# Designing an antibody against crustacean hyperglycemic hormone B

The target is crustacean hyperglycemic hormone B from Cherax destructor: QVFDQACKGVYDRAIFKKLDRVCDDCYNLYRKPYVATSCRQNCYSNLVFRQCLDDLLLVDVVDEYVSGVQIV

The starting antibody Fv, numbered sequentially along its heavy (H:) and light (L:) chains, is: VH: QVQLVQSGAEVKKPGASVKVSCKASGYTFTDFAIHWVRQAPGQGLEWMGYIRLAYDAIKYNEKFKGKATMTSDTSASTAYMELSSLRSDDTAVYYCARGASPRGEFLYWGQGTTVTVSS VL: DIVMTQSPSTLSASVGDRVTITCKASQSIRSMRAWYQQKPGKAPKLLISDASTLQSGVPSRFSGSGSGTEFTLTISSLQPDDFATYFCQQSRYSSITFGQGTKLEIK

Structure prediction before any mutation:
Amino acid sequence: QVFDQACKGVYDRAIFKKLDRVCDDCYNLYRKPYVATSCRQNCYSNLVFRQCLDDLLLVDVVDEYVSGVQIV
Amino acid sequence: QVQLVQSGAEVKKPGASVKVSCKASGYTFTDFAIHWVRQAPGQGLEWMGYIRLAYDAIKYNEKFKGKATMTSDTSASTAYMELSSLRSDDTAVYYCARGASPRGEFLYWGQGTTVTVSS
Amino acid sequence: DIVMTQSPSTLSASVGDRVTITCKASQSIRSMRAWYQQKPGKAPKLLISDASTLQSGVPSRFSGSGSGTEFTLTISSLQPDDFATYFCQQSRYSSITFGQGTKLEIK
């Protein structure tokens, strides 16, 4: 089990895998290194990640995933 | 070579249902969404939704919720779309399509399945 | 929901003409802007992705441009093979919308 200290705790590995794939697919759209890095910042809670969801047609689907990784 | 091969034409009476298949080959089936697009006679294209196994997601265009049900059989690399409670205005050609990239600019199309609903 | 208005609905032109087809969206378009050609009885064929990227095997006389709410398809010198119906596509907010189509008829 891999912890990401920026995400403040233990995460469901299946959810984290899907969030990470969003950033991989987004990189495949834009092919800019900063997209891959910025997409993952702040536990996926950032504008680049949100724009990636919109571009990939995933906004409705992934909102529940984001809630799952922001464990207090 | 990416290919999408659809099931054959169907003629149905109002009230029936139909299930259209779309068999994919030439790529890893679970890596891309399968989208469904319809075209009524003499009309434009309408996006119906997608099934996207990498995200365990099915997304419907609101217009087709309750009418269309999308499923898949991963072991057969086949996507399905079932239309229920058919009406004459469901008469159309139904396409499956896959994007060139994860965002669904549709480079690959099935040949289309004509569904005719008549009394 | 995004409304796509494609114009003109029908366009008559001669071989060699320069033609332009326009799509206008009701809201700003961020990315996925594509153009398709469709011939009778056939599935649509992707011509242009991402507003201006020409697909492999598509003749260079096809080009796309635009930003914001408006984008265009241009054929610089119309050929007989270009007789078809053309559709634009865009997406936002997890849905895909096509224009209603432009039938290009050769005089």
């Amino acid at each position: 089990q891999v912890f990401d200290q920026a995400c403040k705790g233990v995460y469901d590995r299946a959810i984290f895998k899907k969030l990470d794939r969003v950033c991989d697919d987004c990189y495949n759209l834009y092919r800019k290194p900063y997209v891959a890095t910025s997409c993952r910042q702040n536990c996926y809670s950032n504008l680049v990640f949100r724009q990636c969801l919109d571009d990939l047609l995933l906004v409705d689907v992934v909102d529940e995933y984001v809630s799952g990784v922001q464990i207090v | 070579q990416v290919q999408l091969v659809q099931s054959g034409a169907e003629v149905k009476k109002p009230g029936a249902s139909v299930k259209v298949s779309c068999k994919a080959s030439g790529y890893t089936f679970t890596d891309f969404a399968i989208h469904w697009v319809r075209q009524a006679p003499g009309q434009g294209l309408e996006w119906m939704g997608y099934i996207r196994l990498a995200y365990d997601a099915i997304k419907y265009n609101e217009k087709f919720k309750g009418k269309a049900t999308m499923t898949s059989d991963t072991s057969a690399s086949t996507a399905y779309m079932e239309l229920s409670s058919l009406r004459s205005d469901d008469t159309a050609v139904y396409y499956c399509a896959r994007g060139a990239s994860p965002r669904g600019e549709f480079l690959y199309w099935g040949q289309g399945t004509t569904v005719t609903v008549s009394s | 929901d995004i409304v796509m208005t494609q114009s003109p609905s029908t366009l008559s032109a001669s071989v060699g003409d320069r033609v332009t087809i326009t799509c206008k969206a009701s809201q700003s378009i961020r990315s996925m802007r594509a153009w398709y050609q469709q011939k009778p009885g056939k599935a649509p064929k992707l011509l242009i992705s991402d507003a201006s990227t020409l697909q492999s095997g598509v003749p260079s006389r096809f080009s796309g441009s635009g930003s914001g709410t408006e984008f265009t398809l241009t054929i610089s010198s119309l050929q007989p093979d270009d007789f078809a119906t053309y559709f634009c596509q865009q997406s936002r907010y997890s849905s895909i919308t096509f224009g209603q189509g432009t039938k290009l008829e050769i005089k």

All structures and mutation effects here are computed predictions, not measurements.

## Mutant 1

What does H:p.Arg52Tyr + H:p.Gly104Ala do to the starting design?

Prediction: The pair is expected to enhance affinity and becomes the current lead. H:Tyr52 loses arginine's hydrogen bond to the target's Leu56 backbone but still rests against Leu58. H:Ala104 reaches target Leu57, where glycine made no lasting contact. Nonpolar surface probably suits these leucines, though neither mutation is tested alone.

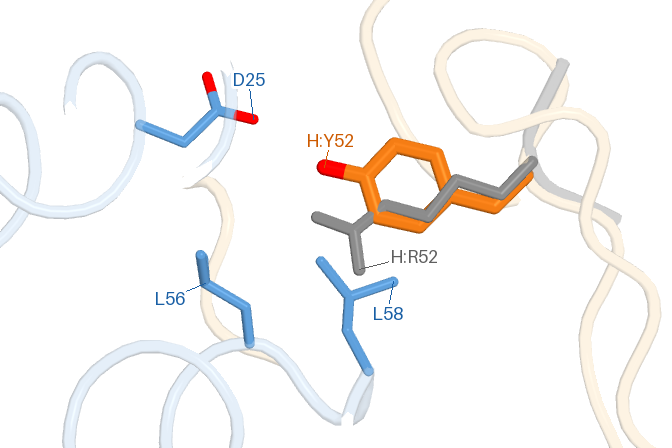
H:p.Arg52Tyr, with the old side chain gray, the new one orange, and target Asp25, Leu56 and Leu58 blue. The close-ups each come from a single predicted structure, whose polar contacts are dashed; a bond that most other predictions lack is treated as absent in the text.

## Mutant 2

How does L:p.Arg30Glu + L:p.Ser94Val compare with the current lead?

Prediction: Binding is expected to be similar, so the lead stays. The charge reversal removes L:Arg30's hydrogen bond and packing with target Gln51, suggesting these are dispensable. L:Val94, like serine, only grazes the target.

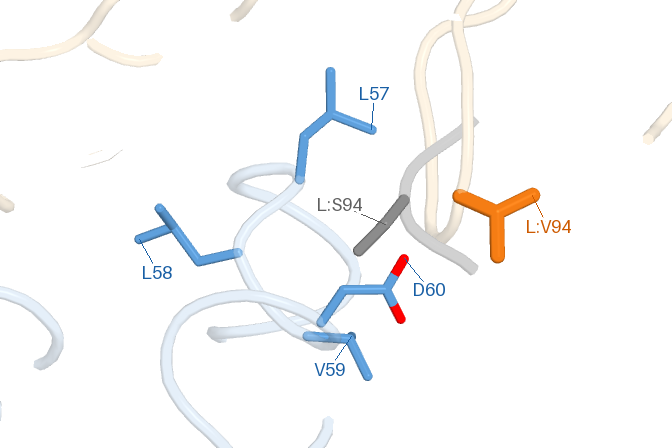
L:p.Ser94Val with target Leu57, Leu58, Val59 and Asp60.

## Mutant 3

What follows from H:p.Ser101Asp + L:p.Met32Ser + L:p.Ile96Val?

Prediction: The set is predicted to be tolerated but is not kept. H:Asp101 fits more closely against target Leu29, while the shorter L:Val96 loosens contact with target Leu57, possibly an even trade. Neither L:Met32 nor L:Ser32 steadily touches the target.

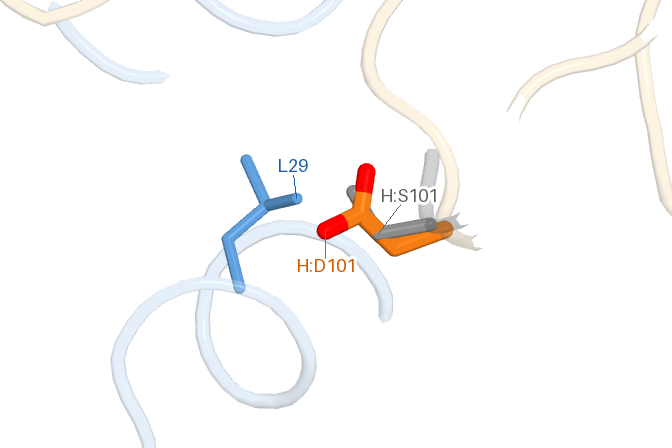
H:p.Ser101Asp with target Leu29.

## Mutant 4

How does H:p.Asp31Gln + L:p.Ser95Trp fare?

Prediction: It comes out behind and is dropped. Neutral H:Gln31 replaces the salt bridge to target Arg21 with a hydrogen bond, while L:Trp95 adds bulk yet only brushes target Leu57. Either lost attraction or poorly accommodated bulk could be responsible.

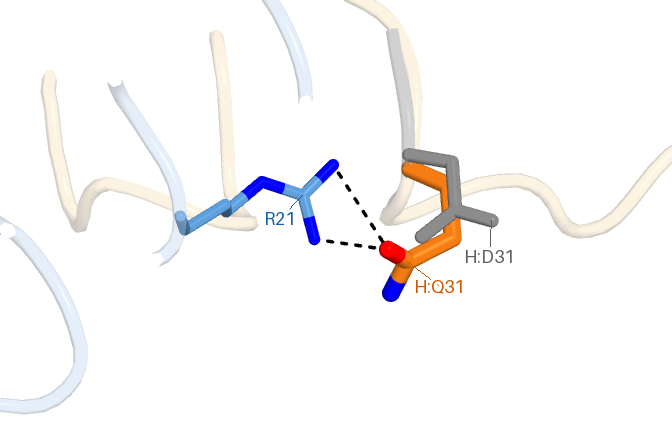
H:p.Asp31Gln with target Arg21.

## Mutant 5

What happens with H:p.Ala54Gln + H:p.Arg103Leu + L:p.Arg92Asn?

Prediction: Modelled binding is far weaker, and the lead stands. In the lead, H:Ala54 lies against target Arg21, H:Arg103 contacts target Leu29 and hydrogen-bonds to Tyr30, and L:Arg92 skims target Asp54. The mutant cannot be placed reliably, so no new contacts explain the loss. Removing two positive charges near an acidic surface may contribute.

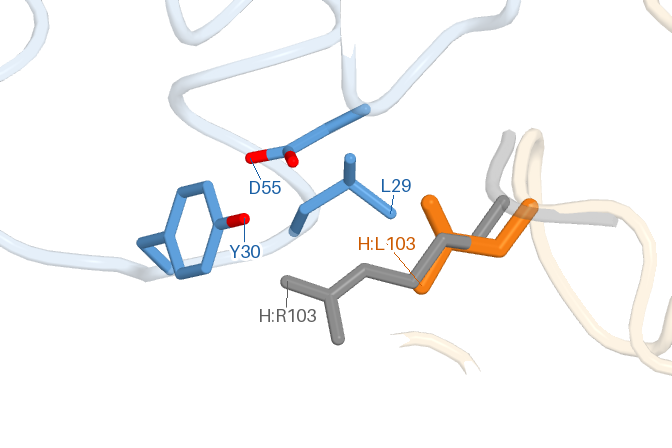
H:p.Arg103Leu with target Leu29, Tyr30 and Asp55.

## Mutant 6

Where does H:p.Asp31Trp + H:p.Pro102Lys + L:p.Ser94Leu land?

Prediction: It comes out level and is not adopted. H:Trp31 gives up the salt bridge to target Arg21, while H:Lys102 keeps proline's packing and forms one with target Asp25, perhaps compensating. L:Leu94 scarcely reaches target Asp60.

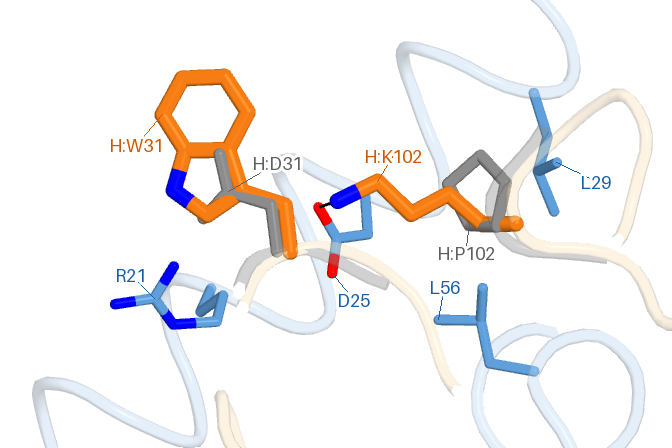
H:p.Pro102Lys + H:p.Asp31Trp with target Arg21, Asp25, Leu29 and Leu56.

## Mutant 7

What is the effect of H:p.Ser101Asp + H:p.Pro102Ser + L:p.Arg92Lys?

Prediction: Expected affinity hardly moves, and the lead remains. Small H:Ser102 loosens proline's packing against target Asp25, Leu29 and Leu56. This may be offset by H:Asp101 settling against target Leu29 and L:Lys92 forming a salt bridge with target Asp55.

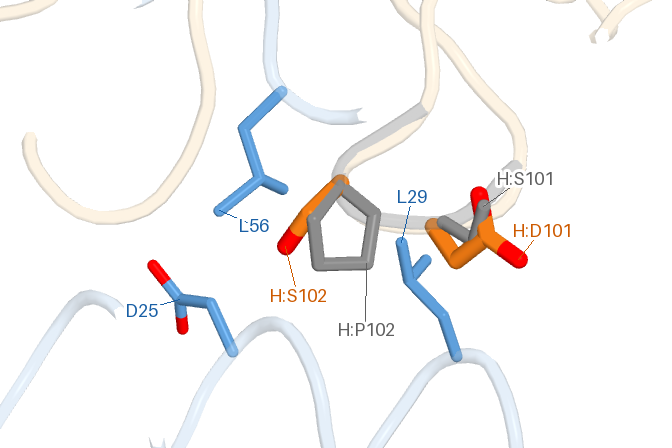
H:p.Pro102Ser + H:p.Ser101Asp with target Asp25, Leu29 and Leu56.

## Mutant 8

How does the lead respond to H:p.Lys59Val + H:p.Pro102Ile?

Prediction: The pair is predicted to be tolerated, without replacing the lead. H:Val59 loses the salt bridge to target Asp60, which therefore seems nonessential. Nonpolar H:Ile102 preserves packing with target Asp25 and Leu56, though not Leu29.

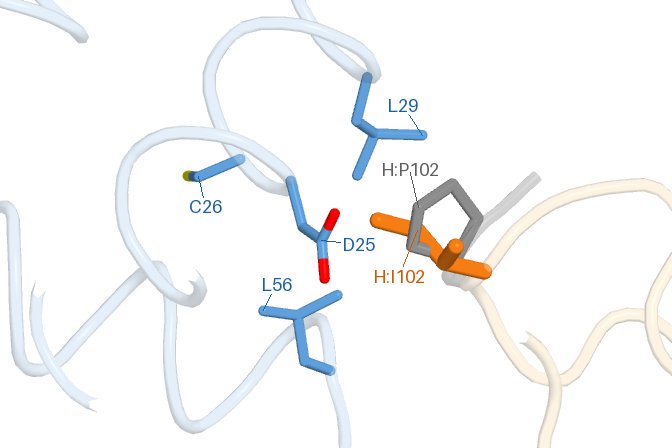
H:p.Pro102Ile with target Asp25, Cys26, Leu29 and Leu56.

## Mutant 9

What comes of H:p.Tyr55His + H:p.Pro102Arg?

Prediction: It roughly ties with the lead, which stays. The ring of H:His55 preserves tyrosine's packing against target Arg21, Val22 and Leu58 and its hydrogen bond to Asp25. H:Arg102 gains a salt bridge to target Asp25 but approaches positive Arg21, so attraction and repulsion may cancel.

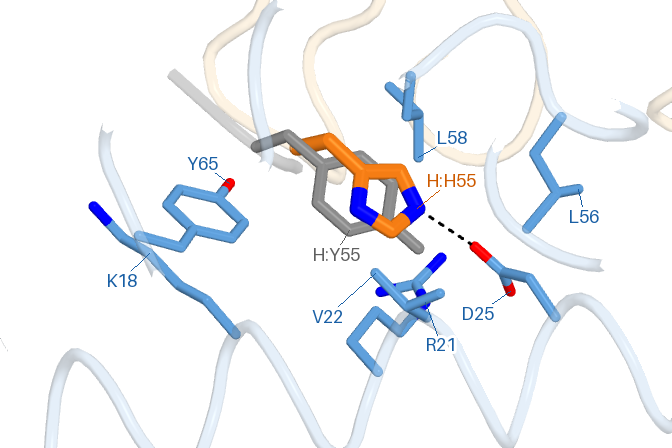
H:p.Tyr55His with target residues including Arg21, Val22, Asp25 and Leu58.

## Mutant 10

How does L:p.Ile29Val + L:p.Arg33Leu + L:p.Arg92Lys perform?

Prediction: The set is expected to reduce affinity and is discarded. Light-chain positions 29 and 33 make no lasting target contact before or after, and position 92 stays marginal. Direct contacts explain little here; altered support for the light-chain loops is one possibility.

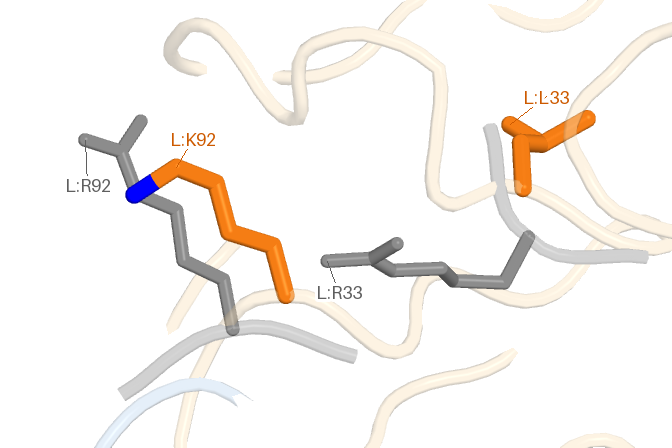
L:p.Arg92Lys + L:p.Arg33Leu, with the old binder overlaid on the new pose and no target residue near enough to draw.

## Mutant 11

What does H:p.Tyr52Trp + H:p.Glu105Met + L:p.Tyr93Arg do?

Prediction: It comes out ahead and becomes the current lead. The larger ring of H:Trp52 covers target Leu56 as well as Leu58. L:Arg93 trades a backbone hydrogen bond to target Asp54 for glancing contacts, and heavy-chain position 105 still has no steady partner. Broader packing or a more positive charge near the target's aspartates could account for the gain.

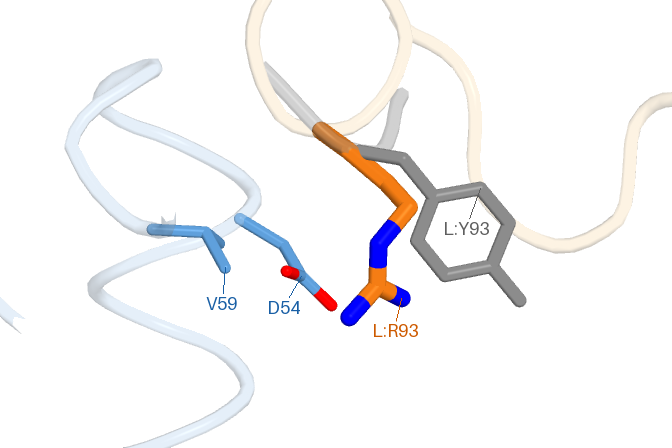
L:p.Tyr93Arg with target Asp54 and Val59.

## Mutant 12

Where does H:p.Ser101Asp + L:p.Ser91Ala stand against this lead?

Prediction: Computed binding is about the same, and neither mutation is kept. L:Ala91, like serine, only brushes target Leu57. H:Asp101 again packs against target Leu29, again without evident benefit.

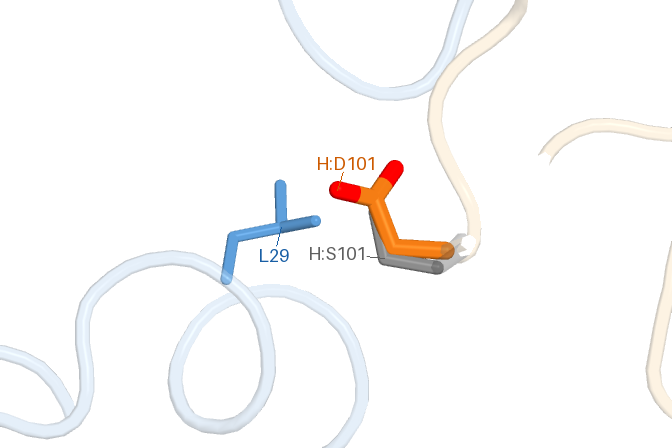
H:p.Ser101Asp with target Leu29.

## Mutant 13

What results from H:p.Tyr50Thr + H:p.Tyr55Gln + H:p.Lys59Tyr?

Prediction: The combination is predicted to be severely damaging and is rejected. In the lead, H:Tyr50 hydrogen-bonds to the target's Leu57 backbone, H:Tyr55 nestles among target Lys18, Arg21, Val22 and Leu58, and H:Lys59 pairs with target Asp60. No dependable arrangement emerges for the mutant. Since mutant 8 tolerates losing the lysine, the missing rings are plausible causes, although H:Tyr59 could also interfere.

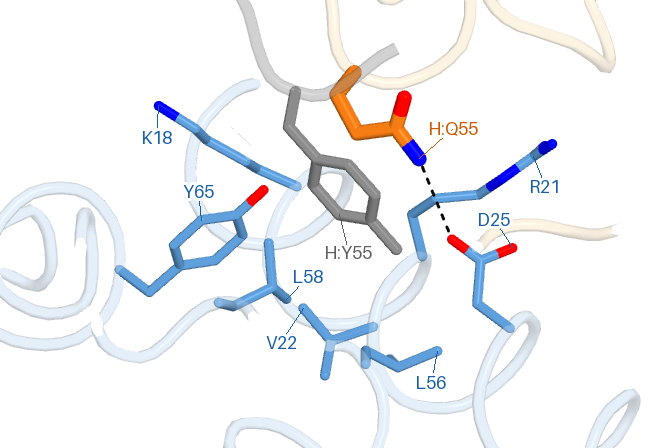
H:p.Tyr55Gln with target residues including Lys18, Arg21, Val22, Asp25 and Leu58.

## Mutant 14

How does H:p.Leu107Gly + L:p.Met32Ser + L:p.Ser94Leu turn out?

Prediction: Modelled binding is stronger, making this the current lead. L:Ser32 hydrogen-bonds to target Asp55, where methionine only packed. L:Leu94 exchanges hydrogen bonds to target Asp60 for packing against Val59 and Asp60. H:Arg103 and L:Arg92 gain salt bridges to target Asp55 and Asp54, respectively.

Both light-chain mutations appear earlier in neutral combinations, so context probably matters. H:Gly107, like leucine, has no steady target contact but might let its loop adjust.

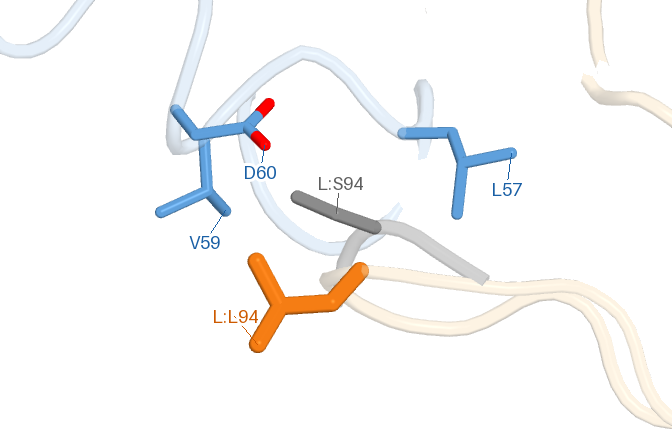
L:p.Ser94Leu with target Leu57, Val59 and Asp60.

## Mutant 15

What happens with H:p.Phe29Leu + L:p.Arg92Lys + L:p.Arg93Tyr?

Prediction: Expected affinity is essentially unchanged, so the lead stays. The two arginines' salt bridges to target Asp54 and Asp55 disappear, though L:Tyr93 still lies against Asp54. Heavy-chain position 29 engages nothing on the target either way. The contacts do not explain the tie, which cautions against crediting those bridges for earlier gains.

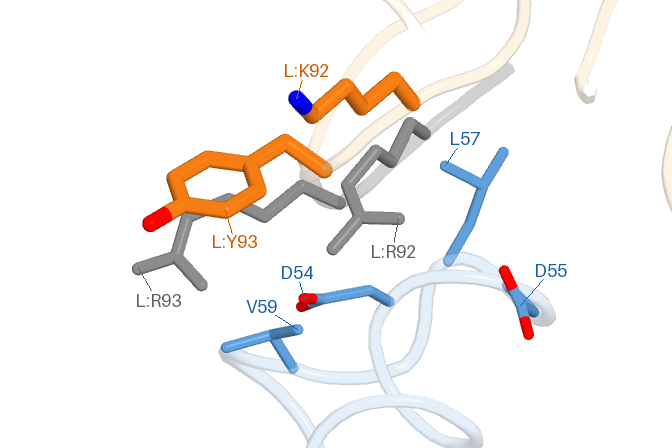
L:p.Arg93Tyr + L:p.Arg92Lys with target Asp54, Asp55, Leu57 and Val59.

## What the predictions favor

Mutant 14 is the best design overall, far ahead of the start in the prediction. It carries H:p.Arg52Trp + H:p.Gly104Ala + H:p.Glu105Met + H:p.Leu107Gly + L:p.Met32Ser + L:p.Tyr93Arg + L:p.Ser94Leu.

Its sequence is: VH: QVQLVQSGAEVKKPGASVKVSCKASGYTFTDFAIHWVRQAPGQGLEWMGYIWLAYDAIKYNEKFKGKATMTSDTSASTAYMELSSLRSDDTAVYYCARGASPRAMFGYWGQGTTVTVSS VL: DIVMTQSPSTLSASVGDRVTITCKASQSIRSSRAWYQQKPGKAPKLLISDASTLQSGVPSRFSGSGSGTEFTLTISSLQPDDFATYFCQQSRRLSITFGQGTKLEIK

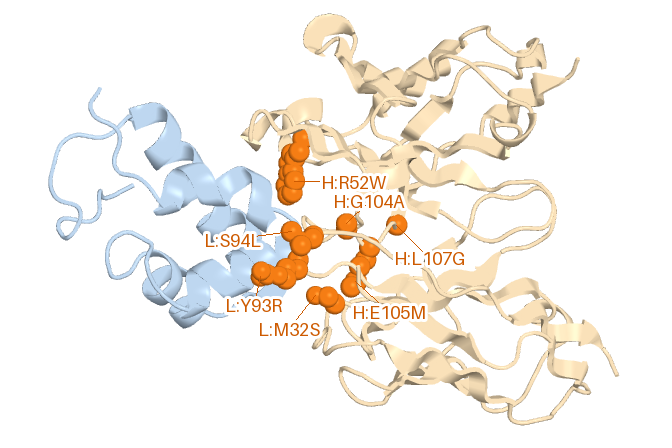
The final complex, with the target pale blue, the binder pale orange, and side chains that differ from the start as orange spheres.

The predictions favor an aromatic core: H:Trp52 against target Leu58, H:Tyr50 bonded to the target's Leu57 backbone, and a hydrogen-bonding ring, H:Tyr55 or histidine, beside target Arg21, Val22 and Asp25. Nonpolar L:Leu94 and L:Ile96 extend the packing to target Val59 and Leu57.

Around this core, they favor polar partners: H:Arg103 and L:Ser32 for target Asp55, and H:Asp31 and H:Asp56 for target Arg21 and Lys18. Several salt bridges seem individually replaceable, including those of H:Lys59, L:Arg92 and L:Arg93, and H:Pro102 accepts varied substitutes.

Because every mutation comes in a group, the warnings apply to combinations. The predictions argue most against replacing H:Tyr50 and H:Tyr55 with nonaromatic residues while changing H:Lys59, and against neutralizing H:Arg103 and L:Arg92 while enlarging H:Ala54. They also disfavor pairing H:Gln31 with bulky L:Trp95, and the set that alters L:Ile29 and L:Arg33, even though neither of those two steadily touches the target.